User: The target is an Actinomycetes protein with an AsnC/Lrp transcription regulator ligand binding domain: MITAIVMIHAEAARIPETAQALADLEGVAEVYSCAGDVDLIAVVRVRDHEQIAEVVTQRINKTAGVLRTDTHIAFKSYARADVEAGFSIGE
The starting design is an 87-residue minibinder: SVEEEDKRIAERYLDILIRIVEAIVDDPKLKRKYLNIFRRLRRNGVDPSDIGELKRARDELRRNGYHDIASITQGLIEVLERMERRQ

This is the structural model for those sequences.
């Protein structure tokens, strides 16, 4: 469970199609459409650090409409305090 | 130890950098240059004395449009800077 955040500049005319194609890729957990400098953000989740390279280079960058990517590797995630997140819902 | 953990993280950055250079750098001379740099650092054990070389590589990669490689190189630099501050 290794996470990378991939910031994507995409062809404006194709953003909905590009976003859906990216979301369907193996190793891509989520895709967000953004307003601002970055068009899309993809969350990559894989089991092996070397798989990040495969997903970015062979899948994301080969998707029609993707113009440029910037990849940031996450080695640790922090959640909001477990007391608050765990459970106001009452498990 | 914390020092061994940061060293392991730096090695994983280099493993990823090597694979991305292999995959996306089309110019044979640039590909060989960066593979040679990153493989040497991986083999020899990267440490804070390599920060200057990595900063120059990051800047050159960014200028040549290799934004993923530059961003990941910056992450490696930050790990090494953290190691340096701890000493």
């Amino acid at each position: 469970m290794i996470t990378a955040i991939v910031m994507i500049h995409a062809e404006a005319a194709r953003i909905p199609e590009t976003a859906q194609a990216l979301a369907d890729l193996e190793g891509v957990a989520e895709v967000y459409s953004c307003a601002g400098d970055v068009d899309l953000i993809a969350v990559v989740r894989v089991r092996d650090h070397e798989q990040i390279a495969e997903v970015v280079t062979q899948r994301i960058n080969k998707t029609a409409g993707v113009l440029r990517t910037d990849t940031h590797i996450a080695f640790k995630s922090y959640a909001r305090a477990d007391v608050e997140a765990g459970f106001s819902i009452g498990e | 130890s914390v020092e061994e953990e940061d060293k392991r993280i730096a090695e994983r950055y280099l493993d990823i950098l090597i694979r991305i250079v292999e995959a996306i750098v089309d110019d044979p001379k640039l590909k060989r240059k960066y593979l040679n740099i990153f493989r040497r650092l991986r083999r020899n054990g990267v440490d804070p004395s390599d920060i200057g070389e990595l900063k120059r590589a990051r800047d050159e990669l960014r200028r040549n449009g290799y934004h993923d490689i530059a961003s990941i190189t910056q992450g490696l630099i930050e790990v090494l800077e953290r190691m340096e501050r701890r000493q």
Where is the site?

Model: It spans the target's helical residues H49, E50, I52, A53, V56, T57, Q58 and N61, strand residues R68 through T71 and I73, and loop residue F75. All structures and binding effects here are computed, not measured. The starting design has no reliably predicted placement. Each candidate is compared with the parent, the best design so far.

User: Classify the binder edit R19D as affinity-enhancing, affinity-reducing or neutral.

Model: Affinity-enhancing, by prediction, so it becomes the parent. The binder now has a defined pose, with D19 in helix 1 hydrogen bonding to the target's H49. A carboxylate plausibly partners that histidine better than arginine does.

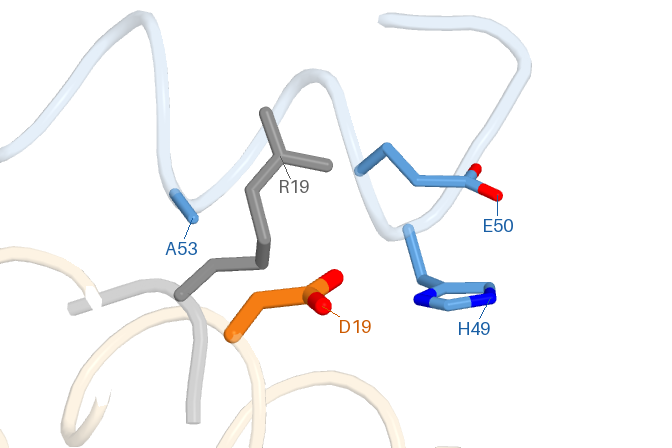
R19D beside target H49, E50 and A53, with the old side chain gray, the new one orange and target residues blue. Each close-up shows one of several predicted models, with close polar atoms joined by dashes; the text counts only contacts that most of the models share.

User: Does Y13L together with D68G enhance binding?

Model: No, predicted binding falls sharply, so the parent stays. Y13 in helix 1 rests on target I73 and F75, while D68 in helix 4 hydrogen bonds along the target's T69–T71 strand. With an aromatic ring and a carboxylate both gone, the pose becomes uncertain. Either edit could be responsible.

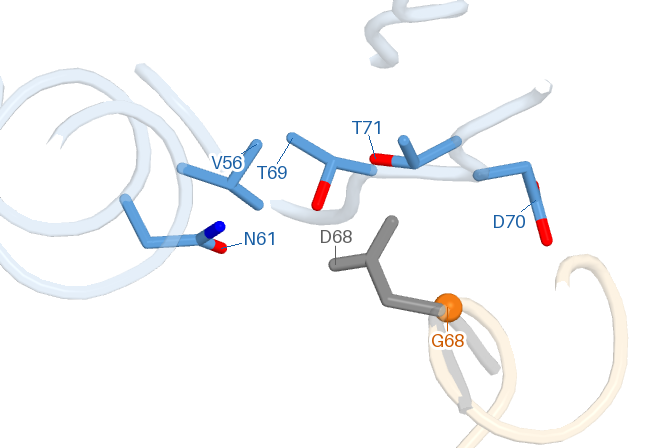
D68G overlaid on the parent's pose, with target V56, N61, T69, D70 and T71.

User: If D15A were made, would binding suffer?

Model: No, it is predicted to hold steady, and the parent is retained. Both aspartate and alanine at this helix 1 position touch the target's H49, so the carboxylate seems dispensable.

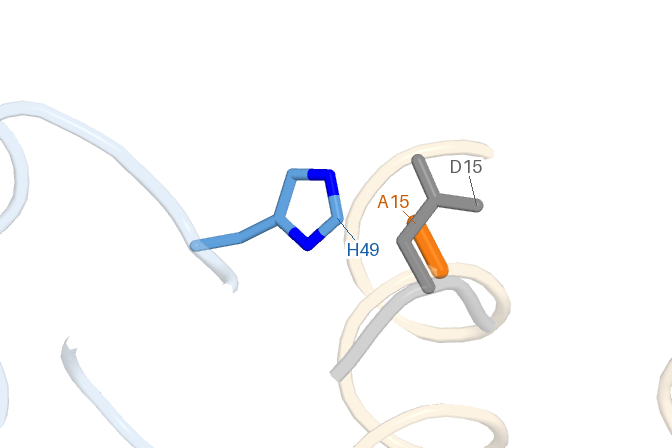
D15A next to target H49.

User: Would V2I with D68E make the binder better?

Model: Probably not; it looks worse in the model and is dropped. V2 in helix 1 has no lasting target contact, whereas D68 bonds to target T69, D70 and T71. The candidate has no dependable pose. Glutamate keeps the charge but may be too long for those bonds, though V2I cannot be ruled out.

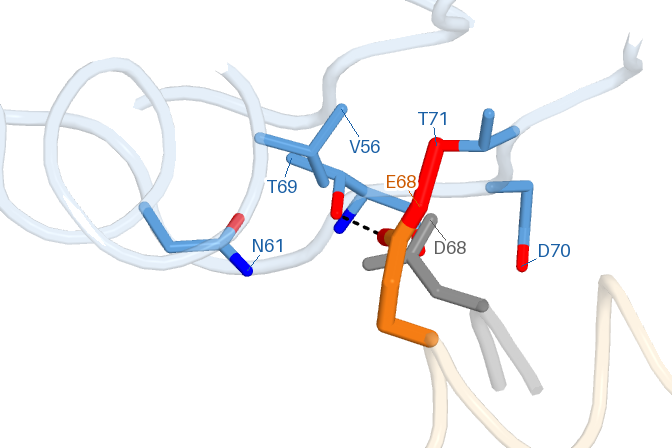
D68E with target V56, N61, T69, D70 and T71.

User: Predict the outcome of E84K on complex formation.

Model: It is predicted to leave complex formation essentially unaffected, so the parent stands. This helix 4 position makes no steady target contact with either charge. Elsewhere, binder D19 picks up contact with target E50, without evident benefit.

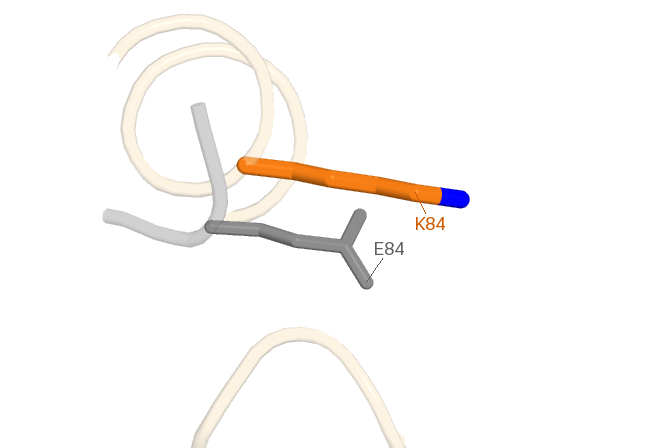
E84K, with no target residue close enough to draw.

User: How would you classify I72R?

Model: Strongly affinity-reducing, by prediction, and it is discarded. I72 in helix 4 sits against target T71 and I73, and with arginine the binder cannot be placed confidently. A long, charged side chain probably fits badly on this largely nonpolar patch.

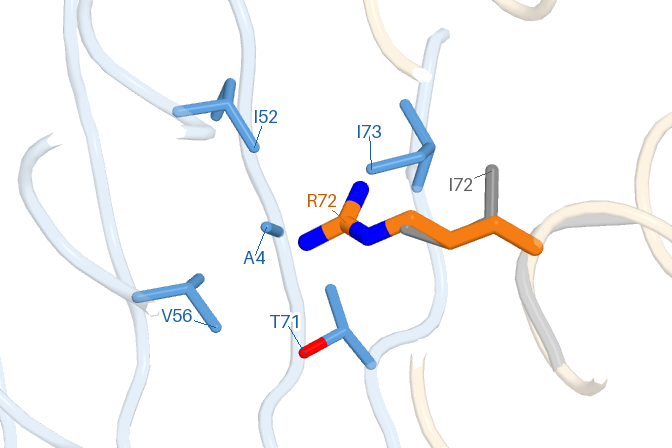
I72R overlaid on the parent's pose, with target A4, I52, V56, T71 and I73.

User: Does I9V enhance binding?

Model: No, modelled binding is about the same, and I9 stays. Valine at this helix 1 position still meets the target's F75, suggesting that a slightly smaller hydrophobic group suffices. Binder D19 again gains contact with target E50.

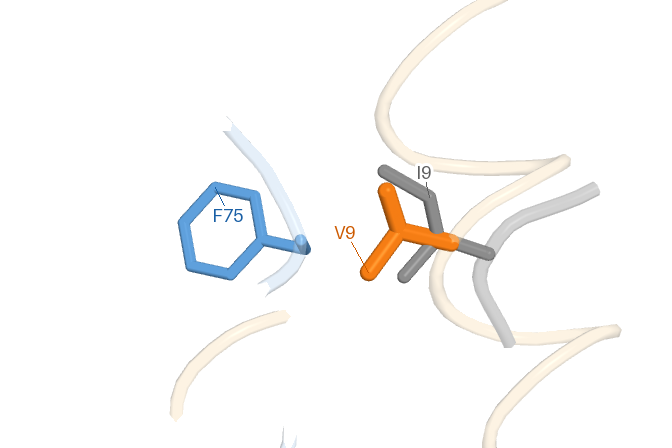
I9V beside target F75.

User: Would binding suffer with D15S?

Model: No, it is expected to hold steady, so the parent is unchanged. Serine touches target H49 as aspartate and alanine do, and the contact between binder D19 and target E50 reappears. Position 15 seems indifferent to these small side chains.

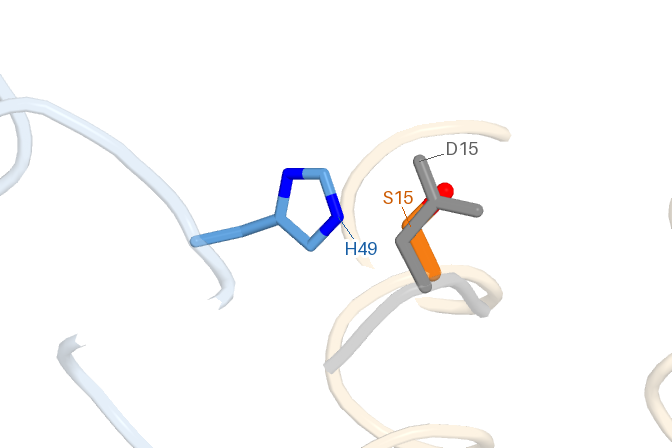
D15S next to target H49.

User: Would I20F make the binder better?

Model: Probably, yes, by a large predicted margin, and it becomes the parent. I20 in helix 1 reaches only target A53, while phenylalanine spreads across I52, A53, V56 and T57. The ring likely covers a hydrophobic surface that isoleucine leaves underfilled. Binder A23 also gains contact with T57, and binder S71 trades a hydrogen bond to the target's T71 backbone for one to D70.

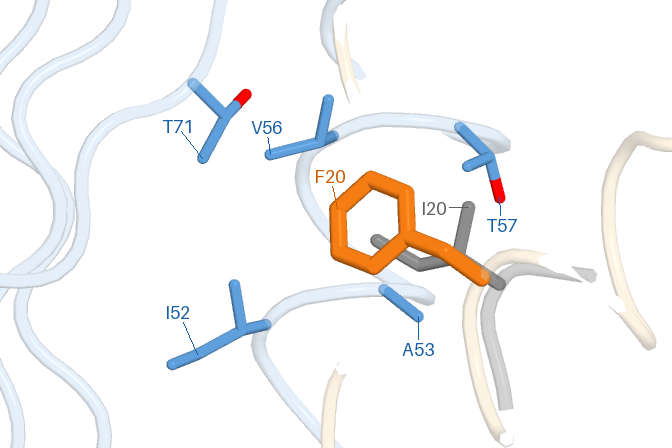
I20F with target I52, A53, V56, T57 and T71.

User: What does D68R do to complex formation?

Model: Complex formation is predicted to be strongly disfavoured, so D68 stays. Aspartate hydrogen bonds to target T69 and T71, including the T71 backbone; arginine leaves no trustworthy pose. This edit isolates position 68 and, consistent with the glycine and glutamate candidates, suggests that the strand needs a short hydrogen bond acceptor.

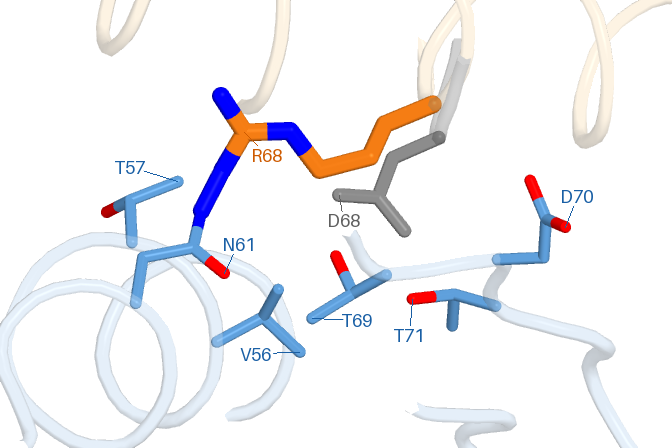
D68R with target V56, T57, N61, T69, D70 and T71.

User: Classify R12D combined with I24G.

Model: Affinity-enhancing in the prediction, and both helix 1 edits enter the parent. Position 12 touches target F75 before and after. I24 lies against target T57, which glycine only grazes. Binder A23 gives up its T57 contact for a backbone hydrogen bond to target Q58, and binder D68 gains a bond to target N61. Less bulk may let the helices settle differently, but neither edit can be credited alone.

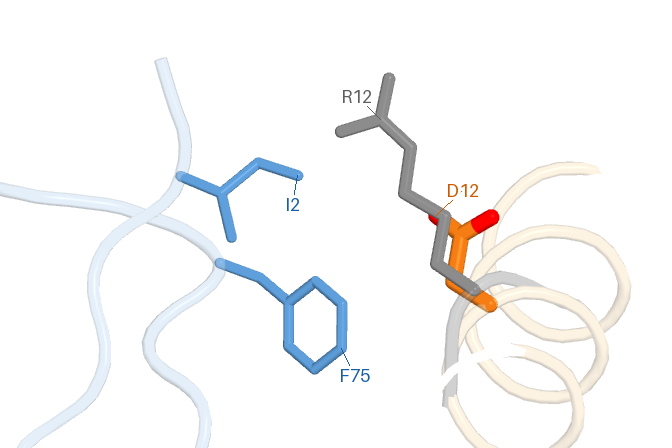
R12D with target I2 and F75.

User: Does G24R enhance binding?

Model: No, it greatly reduces predicted binding, so glycine remains. Arginine restores contact with target T57, but binder D68 loses its hydrogen bond to the target's D70 backbone. Perhaps the long side chain nudges the binder out of position. More contact at one spot need not help the whole interface.

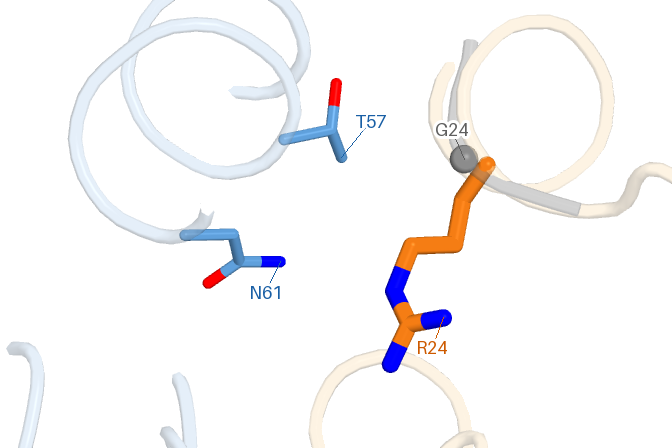
G24R with target T57 and N61.

User: If R32E and M83R were made together, would binding suffer?

Model: No, computed binding holds steady, and neither is adopted. Position 32 in helix 2 and position 83 in helix 4 have no persistent target contacts before or after. Binder F20 additionally touches target T71, to no clear effect.

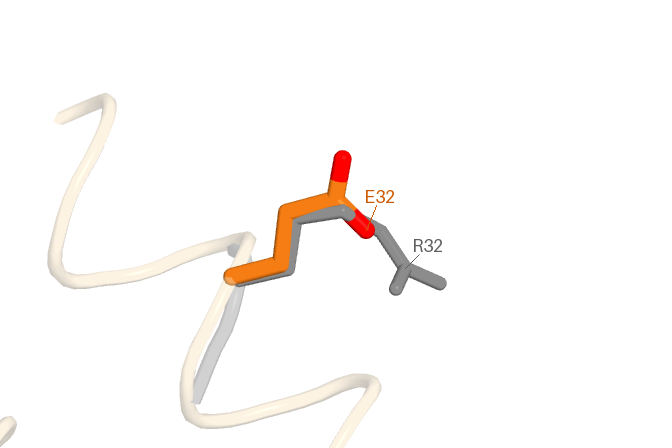
R32E, with no target residue near enough to show.

User: Would R43E make the binder better?

Model: Probably not; it looks unchanged in the model, and the parent stands. Neither side chain at this helix 2 position engages the target consistently, which likely explains why the charge reversal matters little.

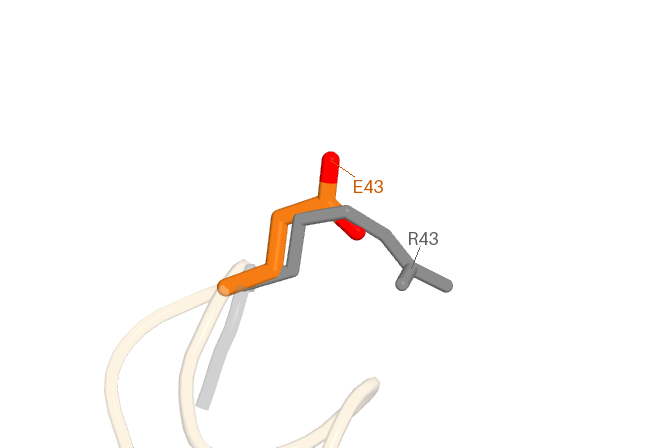
R43E, with no target residue in drawing range.

User: Predict the effect of D15K on complex formation.

Model: Complex formation is predicted to be about the same, so D15 remains. In this parent aspartate only brushes target H49, and lysine keeps no regular contact. Together with alanine and serine, this suggests a peripheral position.

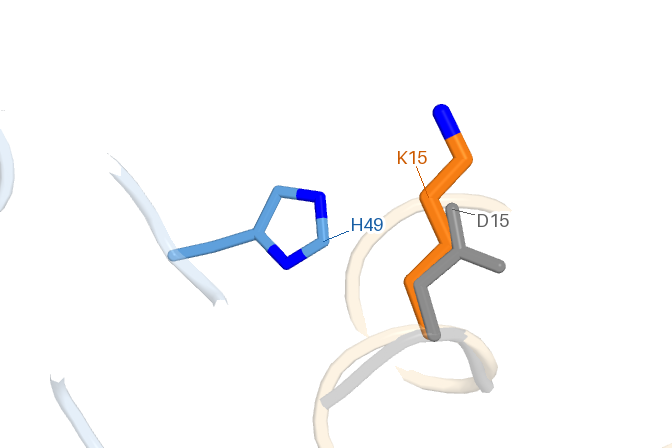
D15K with target H49.

User: Is F20H affinity-enhancing, affinity-reducing or neutral?

Model: Strongly affinity-reducing, as modelled, so F20 is kept. Histidine still touches target I52, A53 and T57 but, like isoleucine, misses V56. Binder D68 moves against V56 and loses its hydrogen bonds to T69 and the D70 backbone, while binder S71 regains its bond to the target's T71 backbone. A smaller, more polar ring seems a poor match for this hydrophobic surface.

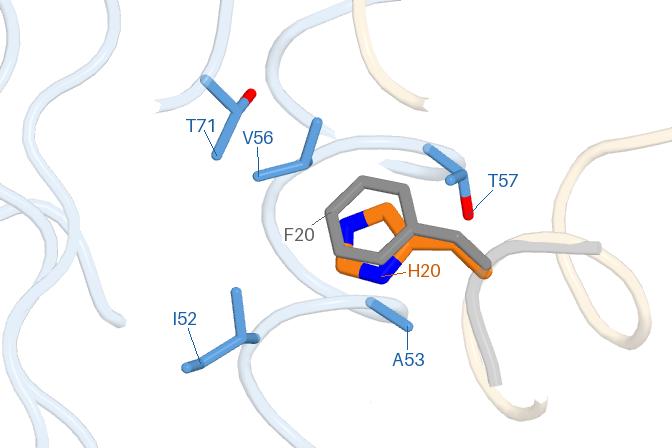
F20H with target I52, A53, V56, T57 and T71.

User: Does D26E enhance binding?

Model: No, predicted binding is essentially unaltered, and the parent stays. This binder loop position has no sustained target contact with either acidic side chain.

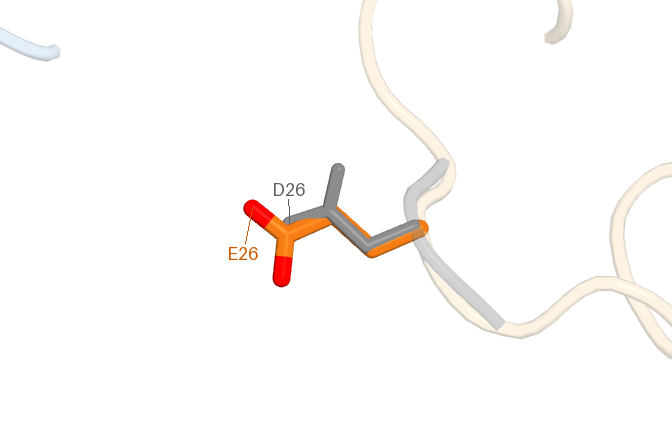
D26E, with no target residue close enough to draw.

User: Which design is best overall?

Model: The one carrying R12D, R19D, I20F and I24G, which is predicted to bind far better than the start, with a confidently modelled interface: SVEEEDKRIAEDYLDILIDFVEAGVDDPKLKRKYLNIFRRLRRNGVDPSDIGELKRARDELRRNGYHDIASITQGLIEVLERMERRQ

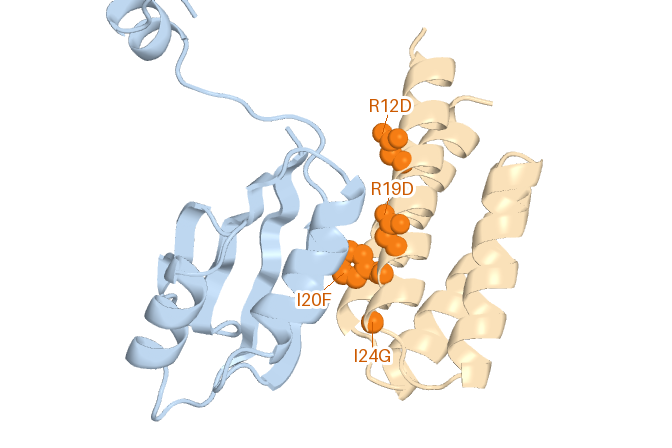
The final complex, with the target pale blue, the binder pale orange and side chains that differ from the start as orange spheres.

User: What does this target want from a binder?

Model: The predictions favour hydrophobic packing beside a hydrogen bond network, supplied by helices 1 and 4. Binder position 20 does best with a large nonpolar ring, phenylalanine, over target I52, A53, V56 and T57. Position 68 favours aspartate, bonding to target N61 and the T69–T71 strand. Position 72 suits a hydrophobic residue against target T71 and I73.

Aspartate is preferred to arginine at 19, although in the final model it lies against target E50 without the earlier H49 hydrogen bond. Glycine at 24, introduced with D12, accompanies a bond from the binder's A23 backbone to target Q58.

Around this core, binder I9, D12 and Y13 cover target F75, with Y13 also on I73, and valine serves equally at 9. Binder I16 meets target H49 and I73, binder H67 meets target R68, and binder S71 bonds to target D70, though these three are not varied.

The predictions argue against arginine at 24, 68 or 72 and histidine at 20. Glycine and glutamate at 68 also look risky, though each appears only alongside another edit. The changes tried at 15, 26, 32, 43, 83 and 84 make little predicted difference.